# Changing a minibinder against a bacterial NAD-dependent dehydratase

The target, a bacterial NAD-dependent dehydratase: MTSTNHVVLGTGAIGRAIAEELINRRESVCMVNRSGKMDEAPAGVDVVASDLYDQAKVREVTRNAKVVYQSAQPKYSEWAQKFPALQKSIIDGLTDSKAKLVIVENMYMYGDTNGTPLTENMPYNAHTRKGKVRGEISTAAFEAHRAGKVRVAAGRGSDFFGAWGLPTAVMGERTFYPMLEGKAAQLIGNVDIPHTHTYIPDFGKALVILGERDEADGQTWHVPNDMPRITQREMVAIIAEEMGVEPKLSSMGKLMMWMGGFFIPEAKEVVEMMYEFEKPFIVDSTKFESTFNMNATPMREAIKRTVAWYKSHPLKYR

The starting binder, 65 residues long: MTMREALIEMIKPENLTPENEEILIDQFEDFVKKHGDKEAKKVLSKLFKEFEENKRTKKLKRFLN

The two are predicted to dock like this:
């Protein structure tokens, strides 16, 4: 089987960022998805086909791993049906393994904090279906850790941006591609309130740090973010400056997202999450930053690199 | 009447900004391209029914408040 020390479950943007950071550190890594195929896979990384809903297959593909990174997820619309089973399969497959499980998480489990900055010690008070799923699967992982079944750490990011970002991300293809054409960025909610964004390479680096450092064990960690109080309008202004275009933007409110969801199912799933875009959404990452002495990439530099990526990857892959 | 025209008439009372209206129309036309007219008409009918249900819910909420 594989002799790699690091196994990345999932080949999305964050899984790729983890693998790329490991390569930069000269570590052996393989990535896992259902098909065993990945567009522009990182050089020197094998992509292995496996059914992650089958704990025996999980055990097989992770048998020799030192660190396993869980970045796999079902489709956004299918979380309630599939995510608990996926997480359980991964935990069960790693039970009694020597490997540490590092889980990629978002912020949904906290729910609506009414503008209070998010800290890791806050309760899981989500009112939303997706937030409850996130709280459930995180709780299950840390119960397994406390039971001695597997070592666990979790890294939590906010809405992310950067290379290979999700098609449905706010700071993604619906922002960068229209702006490159001199058209309006397609934003969500109130563009003039704070909203923390996570730079994808910083997310990847933070998750690798959680894998290598024993101090991370048994805890949840907000990954570093630059300018956590930036507004969407301010971020678009920096993007526009980098591109040399006018900072045009349009914002989609709750009604528009609901109507659009009949044509784009993922948009409908965002409707319950609109509280994050209608109230200040600020992530406190000082615990990570002080413990591991890591700061986020400066926002202007992160945006510069992201613009370069979108320029080199036009929408002909659709 | 085209499906595009039907959508525009349906959402007109909501007074969307020109930019938001354009986005919604583009999303709809992309859906028609991918799934065909028959599926698009089904979705448009469903949107209309749920849109009317939401208006009744808002009306009742305002009455009770």
């Amino acid at each position: 089987m594989t002799s790699t020390n690091h196994v990345v479950l999932g080949t999305g943007a964050i899984g790729r960022a983890i693998a790329e950071e490991l390569i930069n550190r000269r570590e052996s890594v393989c990535m896992v998805n259902r098909s065993g195929k990945m567009d522009e896979a990182p050089a020197g990384v094998d992509v292995v086909a496996s059914d992650l809903y089958d704990q025996a297959k999980v055990r097989e593909v992770t048998r020799n791993a030192k660190v396993v990174y869980q970045s796999a997820q079902p489709k956004y619309s299918e979380w309630a049906q599939k995510f608990p089973a996926l997480q359980k399969s991964i935990i069960d497959g790693l039970t009694d393994s020597k490997a540490k499980l590092v889980i990629v998480e978002n912020m949904y489990m906290y729910g609506d904090t009414n503008g209070t900055p998010l800290t890791e010690n806050m309760p899981y008070n989500a009112h939303t279906r997706k937030g409850k799923v996130r709280g459930e699967i995180s709780t299950a992982a840390f119960e397994a850790h406390r039971a001695g079944k597997v070592r666990v750490a979790a890294g939590r990011g906010s809405d992310f941006f950067g290379a290979w970002g999700l098609p449905t991300a706010v700071m993604g293809e619906r922002t960068f591609y229209p702006m490159l054409e001199g058209k309006a960025a397609q934003l969500i909610g109130n563009v003039d309130i704070p909203h923390t964004h996570t730079y994808i390479p910083d997310f990847g680096k933070a998750l690798v740090i959680l894998g290598e450092r024993d101090e991370a064990d048994g805890q949840t960690w907000h990954v570093p973010n630059d300018m956590p109080r930036i507004t969407q309008r301010e971020m678009v202004a920096i993007i526009a400056e980098e591109m040399g275009v006018e900072p045009k933007l349009s914002s989609m409110g709750k009604l528009m997202m609901w109507m659009g969801g009949f044509f784009i199912p993922e948009a409908k799933e965002v409707v319950e999450m609109m509280y994050e875009f209608e109230k200040p959404f600020i992530v406190d990452s000082t615990k990570f930053e002080s413990t591991f002495n890591m700061n986020a990439t400066p926002m202007r530099e992160a945006i510069k690199r992201t613009v370069a990526w979108y320029k080199s990857h036009p929408l002909k892959y659709r | 009447m085209t499906m595009r025209e039907a959508l525009i008439e349906m959402i007109k009372p909501e007074n969307l900004t020109p930019e938001n209206e354009e986005i919604l129309i583009d999303q709809f036309e992309d859906f028609v391209k991918k799934h065909g007219d028959k599926e698009a008409k089904k979705v448009l009918s469903k949107l209309f029914k749920e849109f009317e249900e939401n208006k009744r819910t808002k009306k009742l909420k305002r009455f009770l408040n």

The site centres on a greasy target helix bearing Leu255, Met256, Trp258, Met259, Gly260, Phe262 and Phe263. The target's Ile264 follows in a loop, and nearby strands supply Gln186, Ser250, Ser251 and Met252. Every change is made in the binder, and every residue numbered above 65 belongs to the target.

All structures and binding effects described here are computed predictions, not measurements.

## Step 1

Binder Leu47, in helix 3, rests against the target's Trp258 and Phe262. Does changing leucine 47 to aspartate help or hurt?

It hurts predicted binding, and the variant has no reliable placement on the target. A short, charged side chain probably pays heavily for shedding water beside aromatic rings. Leucine stays.

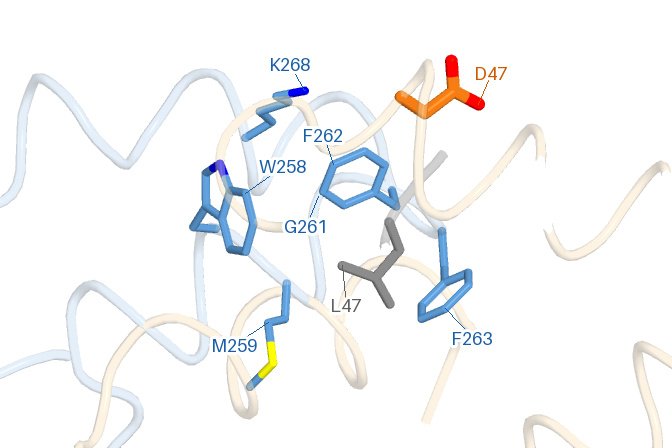
Leucine 47 to aspartate, overlaid on the earlier pose, with the old side chain gray, the new one orange and target residues, including Trp258 and Phe262, blue. The close-ups each come from a single predicted structure, whose polar contacts are dashed; the text counts only contacts that most of the models share.

## Step 2

The binder's loop residue Leu16 touches Met259, while Val43 in helix 3 meets Phe262 and Phe263. Would changing leucine 16 to lysine and valine 43 to isoleucine hurt the binder's grip?

Yes, it is expected to weaken binding, and both changes are dropped. The modelled pose becomes uncertain. Charge beside methionine or crowding at the rings could be responsible.

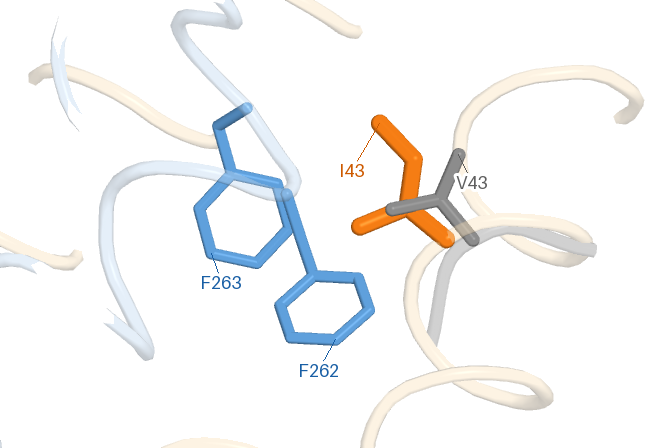
Valine 43 to isoleucine, overlaid on the earlier pose beside target Phe262 and Phe263.

## Step 3

Would changing leucine 47 to glutamate, at the contact with Trp258 and Phe262, make binding weaker than the running best, or stronger?

Weaker, the prediction says, with no dependable bound arrangement. Glutamate reaches farther than aspartate yet also fails, suggesting that extra length cannot make an acid suit this patch.

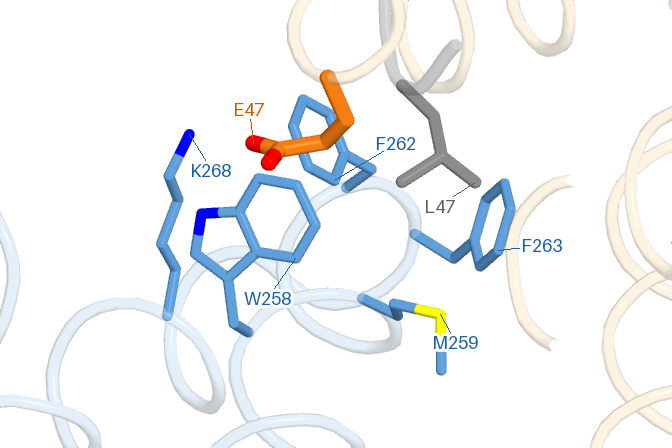
Leucine 47 to glutamate, overlaid on the earlier pose near target Trp258, Met259 and Phe262.

## Step 4

Binder Phe28, in helix 2, leans on Phe263. Would changing phenylalanine 28 to leucine improve on the running best?

No, it is a predicted setback, and where the binder sits becomes unclear. Leucine is still hydrophobic, so the ring's size or flat shape probably matters.

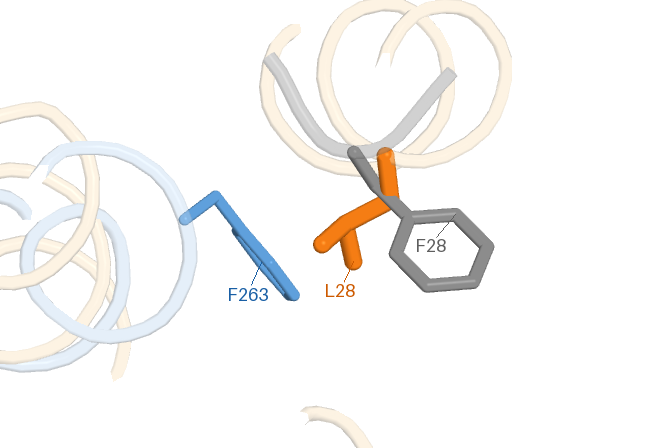
Phenylalanine 28 to leucine, overlaid on the earlier pose beside target Phe263.

## Step 5

Phe31, in binder helix 2, also meets Phe263, and Leu47 touches Trp258 and Phe262. What's the verdict on phenylalanine 31 to glycine with leucine 47 to isoleucine?

Unfavourable, with weaker computed binding and no trustworthy pose. Glycine removes a ring and can loosen a helix, while isoleucine branches closer to the backbone than leucine. Either could explain the loss.

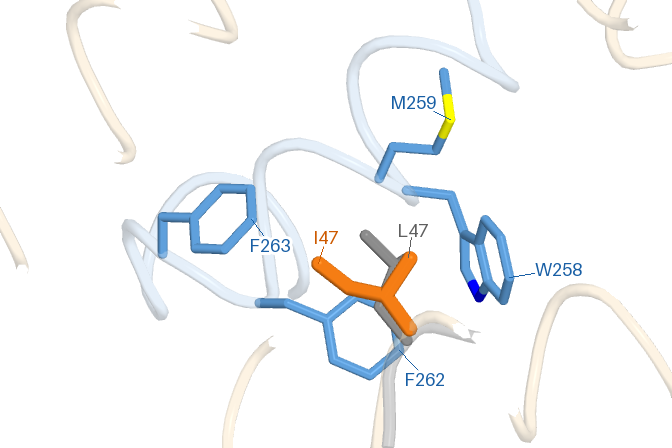
Leucine 47 to isoleucine, overlaid on the earlier pose near target Trp258, Phe262 and Phe263.

## Step 6

Ile23, in binder helix 2, lies against Met256, and Leu47 against Trp258 and Phe262. Does binding rise after changing isoleucine 23 to leucine and leucine 47 to lysine?

No, predicted binding falls, and the starting design remains the running best. The new contacts cannot be assigned reliably. Another charge at position 47 is the likelier cause, though its effect is not isolated.

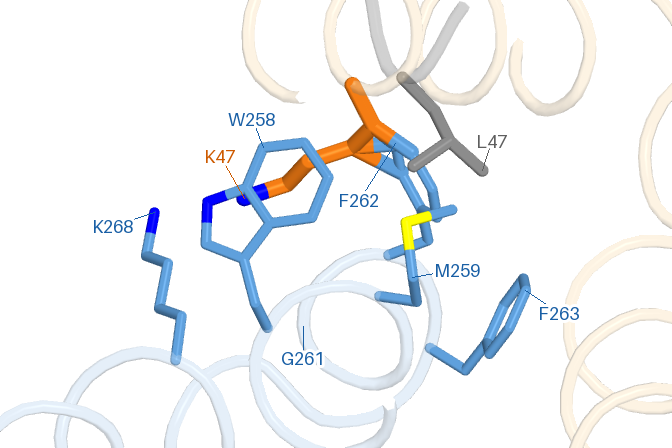
Leucine 47 to lysine, with target Trp258, Phe262 and Lys268.

## Step 7

At those same contacts, with Met256 and with Trp258 and Phe262, does changing isoleucine 23 to tyrosine and leucine 47 to methionine help or hurt?

Neither, by the prediction, so the pair is not kept. Tyr23 retains Met256 and adds Met252. Met47 leaves Trp258 and lies against Met259, Phe262 and Phe263. Both seem to offer alternative hydrophobic packing, with no net gain together.

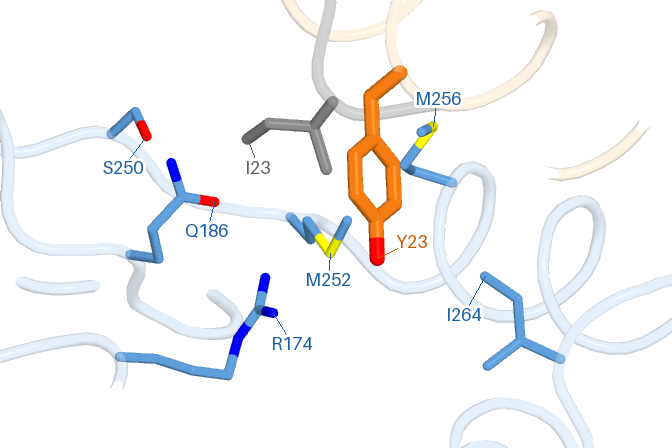
Isoleucine 23 to tyrosine, with target Gln186, Met252 and Met256.

## Step 8

Gln27, in binder helix 2, touches Phe263 and Ile264. Would changing glutamine 27 to tyrosine hurt the binder's grip?

No, it greatly improves predicted binding, and this variant becomes the running best. Tyr27 keeps both contacts, covers Gly260 and hydrogen-bonds to Gln186. Glycine has no side chain, so it probably leaves a hollow that the ring fills, while the hydroxyl can reach a polar partner.

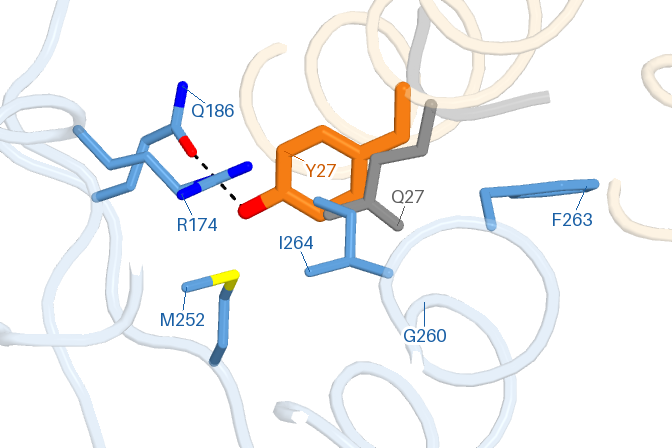
Glutamine 27 to tyrosine, with target Gln186, Gly260, Phe263 and Ile264.

## Step 9

Binder Glu19, in helix 2, grazes Ser250, and Glu50, in helix 3, lies along Trp258 and Phe262. Would changing glutamate 19 to threonine and glutamate 50 to lysine make binding weaker or stronger?

Probably neither: the predictions are roughly equal, and the running best stands. Thr19 settles against Ser250, and Lys50 touches the same rings. The packing at position 50 may rely more on the carbon chain than on the charge.

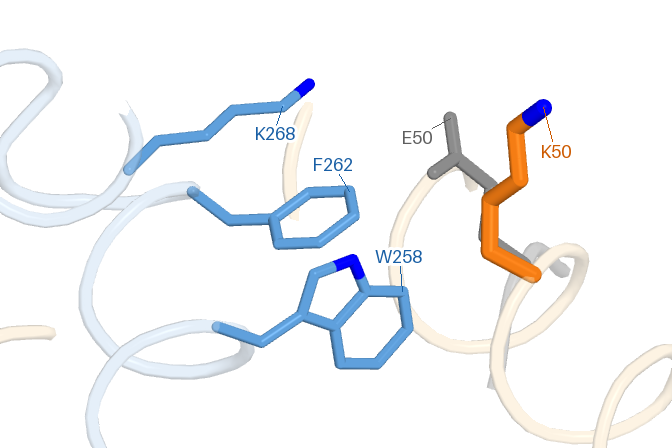
Glutamate 50 to lysine, with target Trp258, Phe262 and Lys268.

## Step 10

Binder Tyr27 hydrogen-bonds to Gln186 and touches Gly260, Phe263 and Ile264. Leu47 now meets Trp258, Met259, Phe262 and Phe263. Would changing tyrosine 27 to tryptophan and leucine 47 to methionine improve on the running best?

Yes, it is a predicted improvement, and both changes are carried forward. Trp27 keeps the hydrogen bond, Gly260 and Ile264, trading Phe263 for Met252 and Met256. Met47 gives up only Trp258. The broader ring plausibly fills the space better, but the credit cannot be divided between the changes.

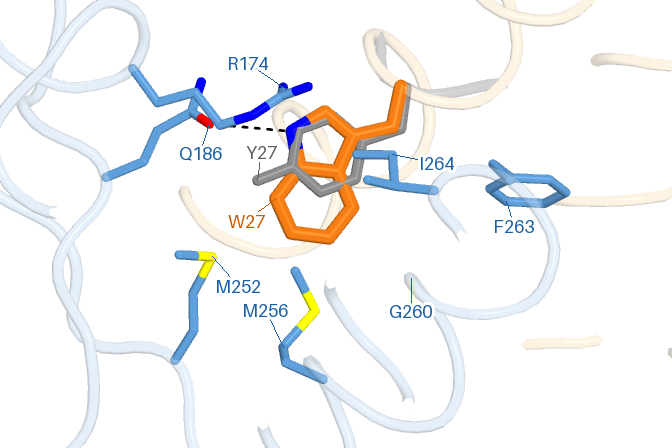
Tyrosine 27 to tryptophan, with target Gln186, Met252, Met256 and Gly260.

## Step 11

Leu16 touches Met259 from the binder's loop. What's the verdict on leucine 16 to phenylalanine?

Neutral. Computed binding is about the same, and leucine stays. Phe16 spreads across Leu255, Met256 and Met259. Elsewhere, binder Phe51 gains Leu255 while binder Leu24 loses Met256, so the gains and the loss may cancel.

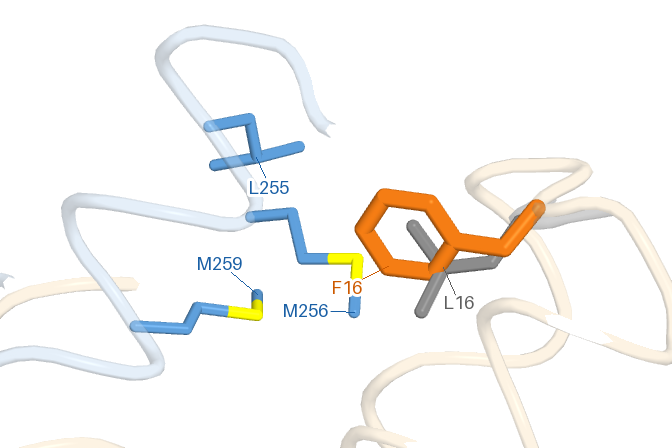
Leucine 16 to phenylalanine, with target Leu255, Met256 and Met259.

## Step 12

Lys46, in binder helix 3, lies against Phe262. Does binding rise after changing lysine 46 to isoleucine?

No, it is predicted to stay flat, and lysine is retained. The shorter Ile46 only brushes Phe262, which suggests that this contact contributes little.

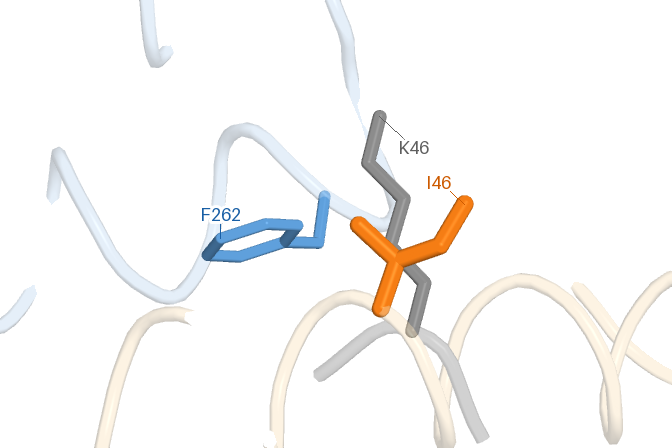
Lysine 46 to isoleucine, with target Phe262.

## Step 13

Leu7, in binder helix 1, touches Phe263, and Val43 meets Phe262 and Phe263. Does changing leucine 7 to phenylalanine and valine 43 to threonine help or hurt?

It hurts modelled binding, and neither change is kept. Both new residues keep the same partners, so the contacts do not explain the loss. A hydroxyl among the rings, or excess bulk at position 7, might be the cost.

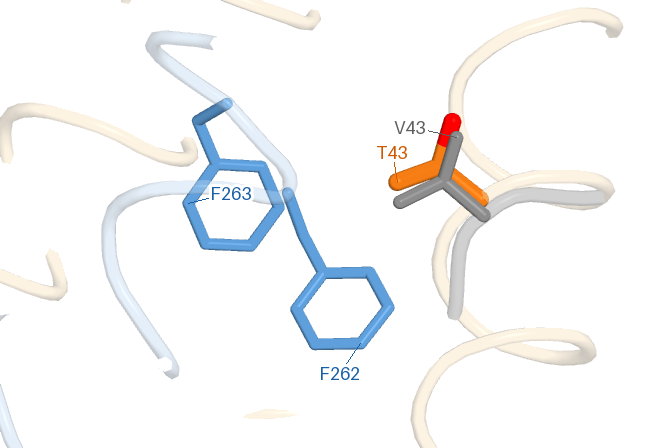
Valine 43 to threonine, with target Phe262 and Phe263.

## Step 14

Binder Ile23 now rests on Gln186 and Met256. Would changing isoleucine 23 to alanine hurt the binder's grip?

Yes, binding is expected to weaken, so isoleucine stays. Ala23 scarcely reaches either partner. The hydrogen bonds from binder Asn20 to Ser250 and from binder Trp27 to Gln186 disappear, as does Leu7's contact with Phe263. Bulk here probably steadies the surrounding interface.

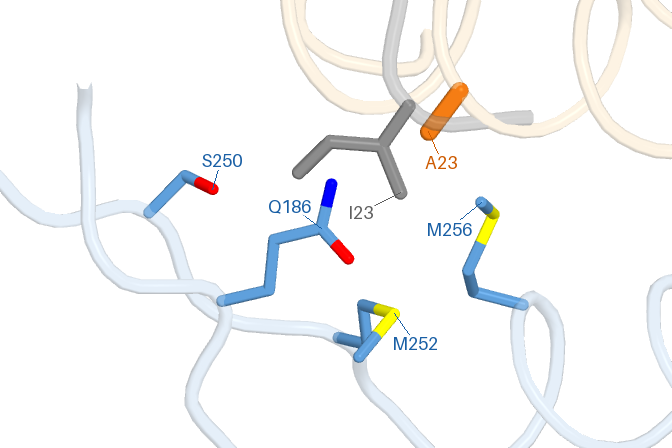
Isoleucine 23 to alanine, with target Gln186, Ser250 and Met256.

## The resulting design

The best design overall: MTMREALIEMIKPENLTPENEEILIDWFEDFVKKHGDKEAKKVLSKMFKEFEENKRTKKLKRFLN

It differs from the start by glutamine 27 to tryptophan and leucine 47 to methionine. Its predicted binding is far better, and its interface is modelled with confidence.

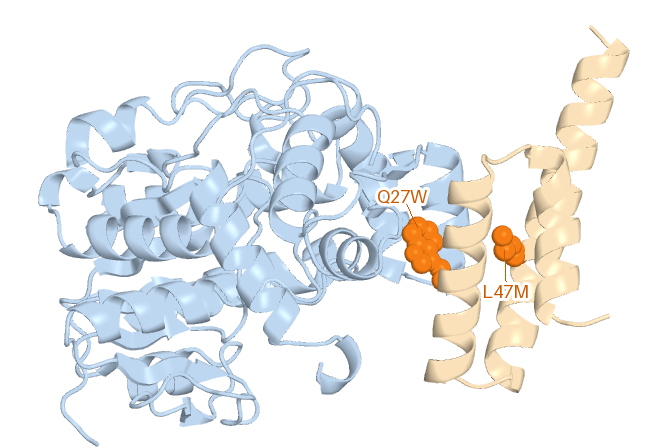
The final complex, with the target pale blue, the binder pale orange and the side chains that differ from the start as orange spheres.

## What does this target want from a binder?

The predictions favour hydrophobic packing around the target helix, with hydrogen bonds to the neighbouring strands. Binder position 27 does best with a large aromatic side chain that covers Gly260 and bonds to Gln186. Position 23 needs bulk against Met256, position 28 prefers phenylalanine to leucine against Phe263, and position 47 suits leucine or methionine beside Phe262.

The binder's Asn20, Leu24 and Phe51 also line the modelled interface but are untested. Keeping Leu7, Phe31 and Val43 looks prudent, though the evidence comes from paired changes. Positions 19, 46 and 50 tolerate the alternatives tried, and position 16 accepts leucine or phenylalanine.

The predictions argue against charge at position 47, against trimming positions 23 and 28, and against assuming that an added contact always brings a gain.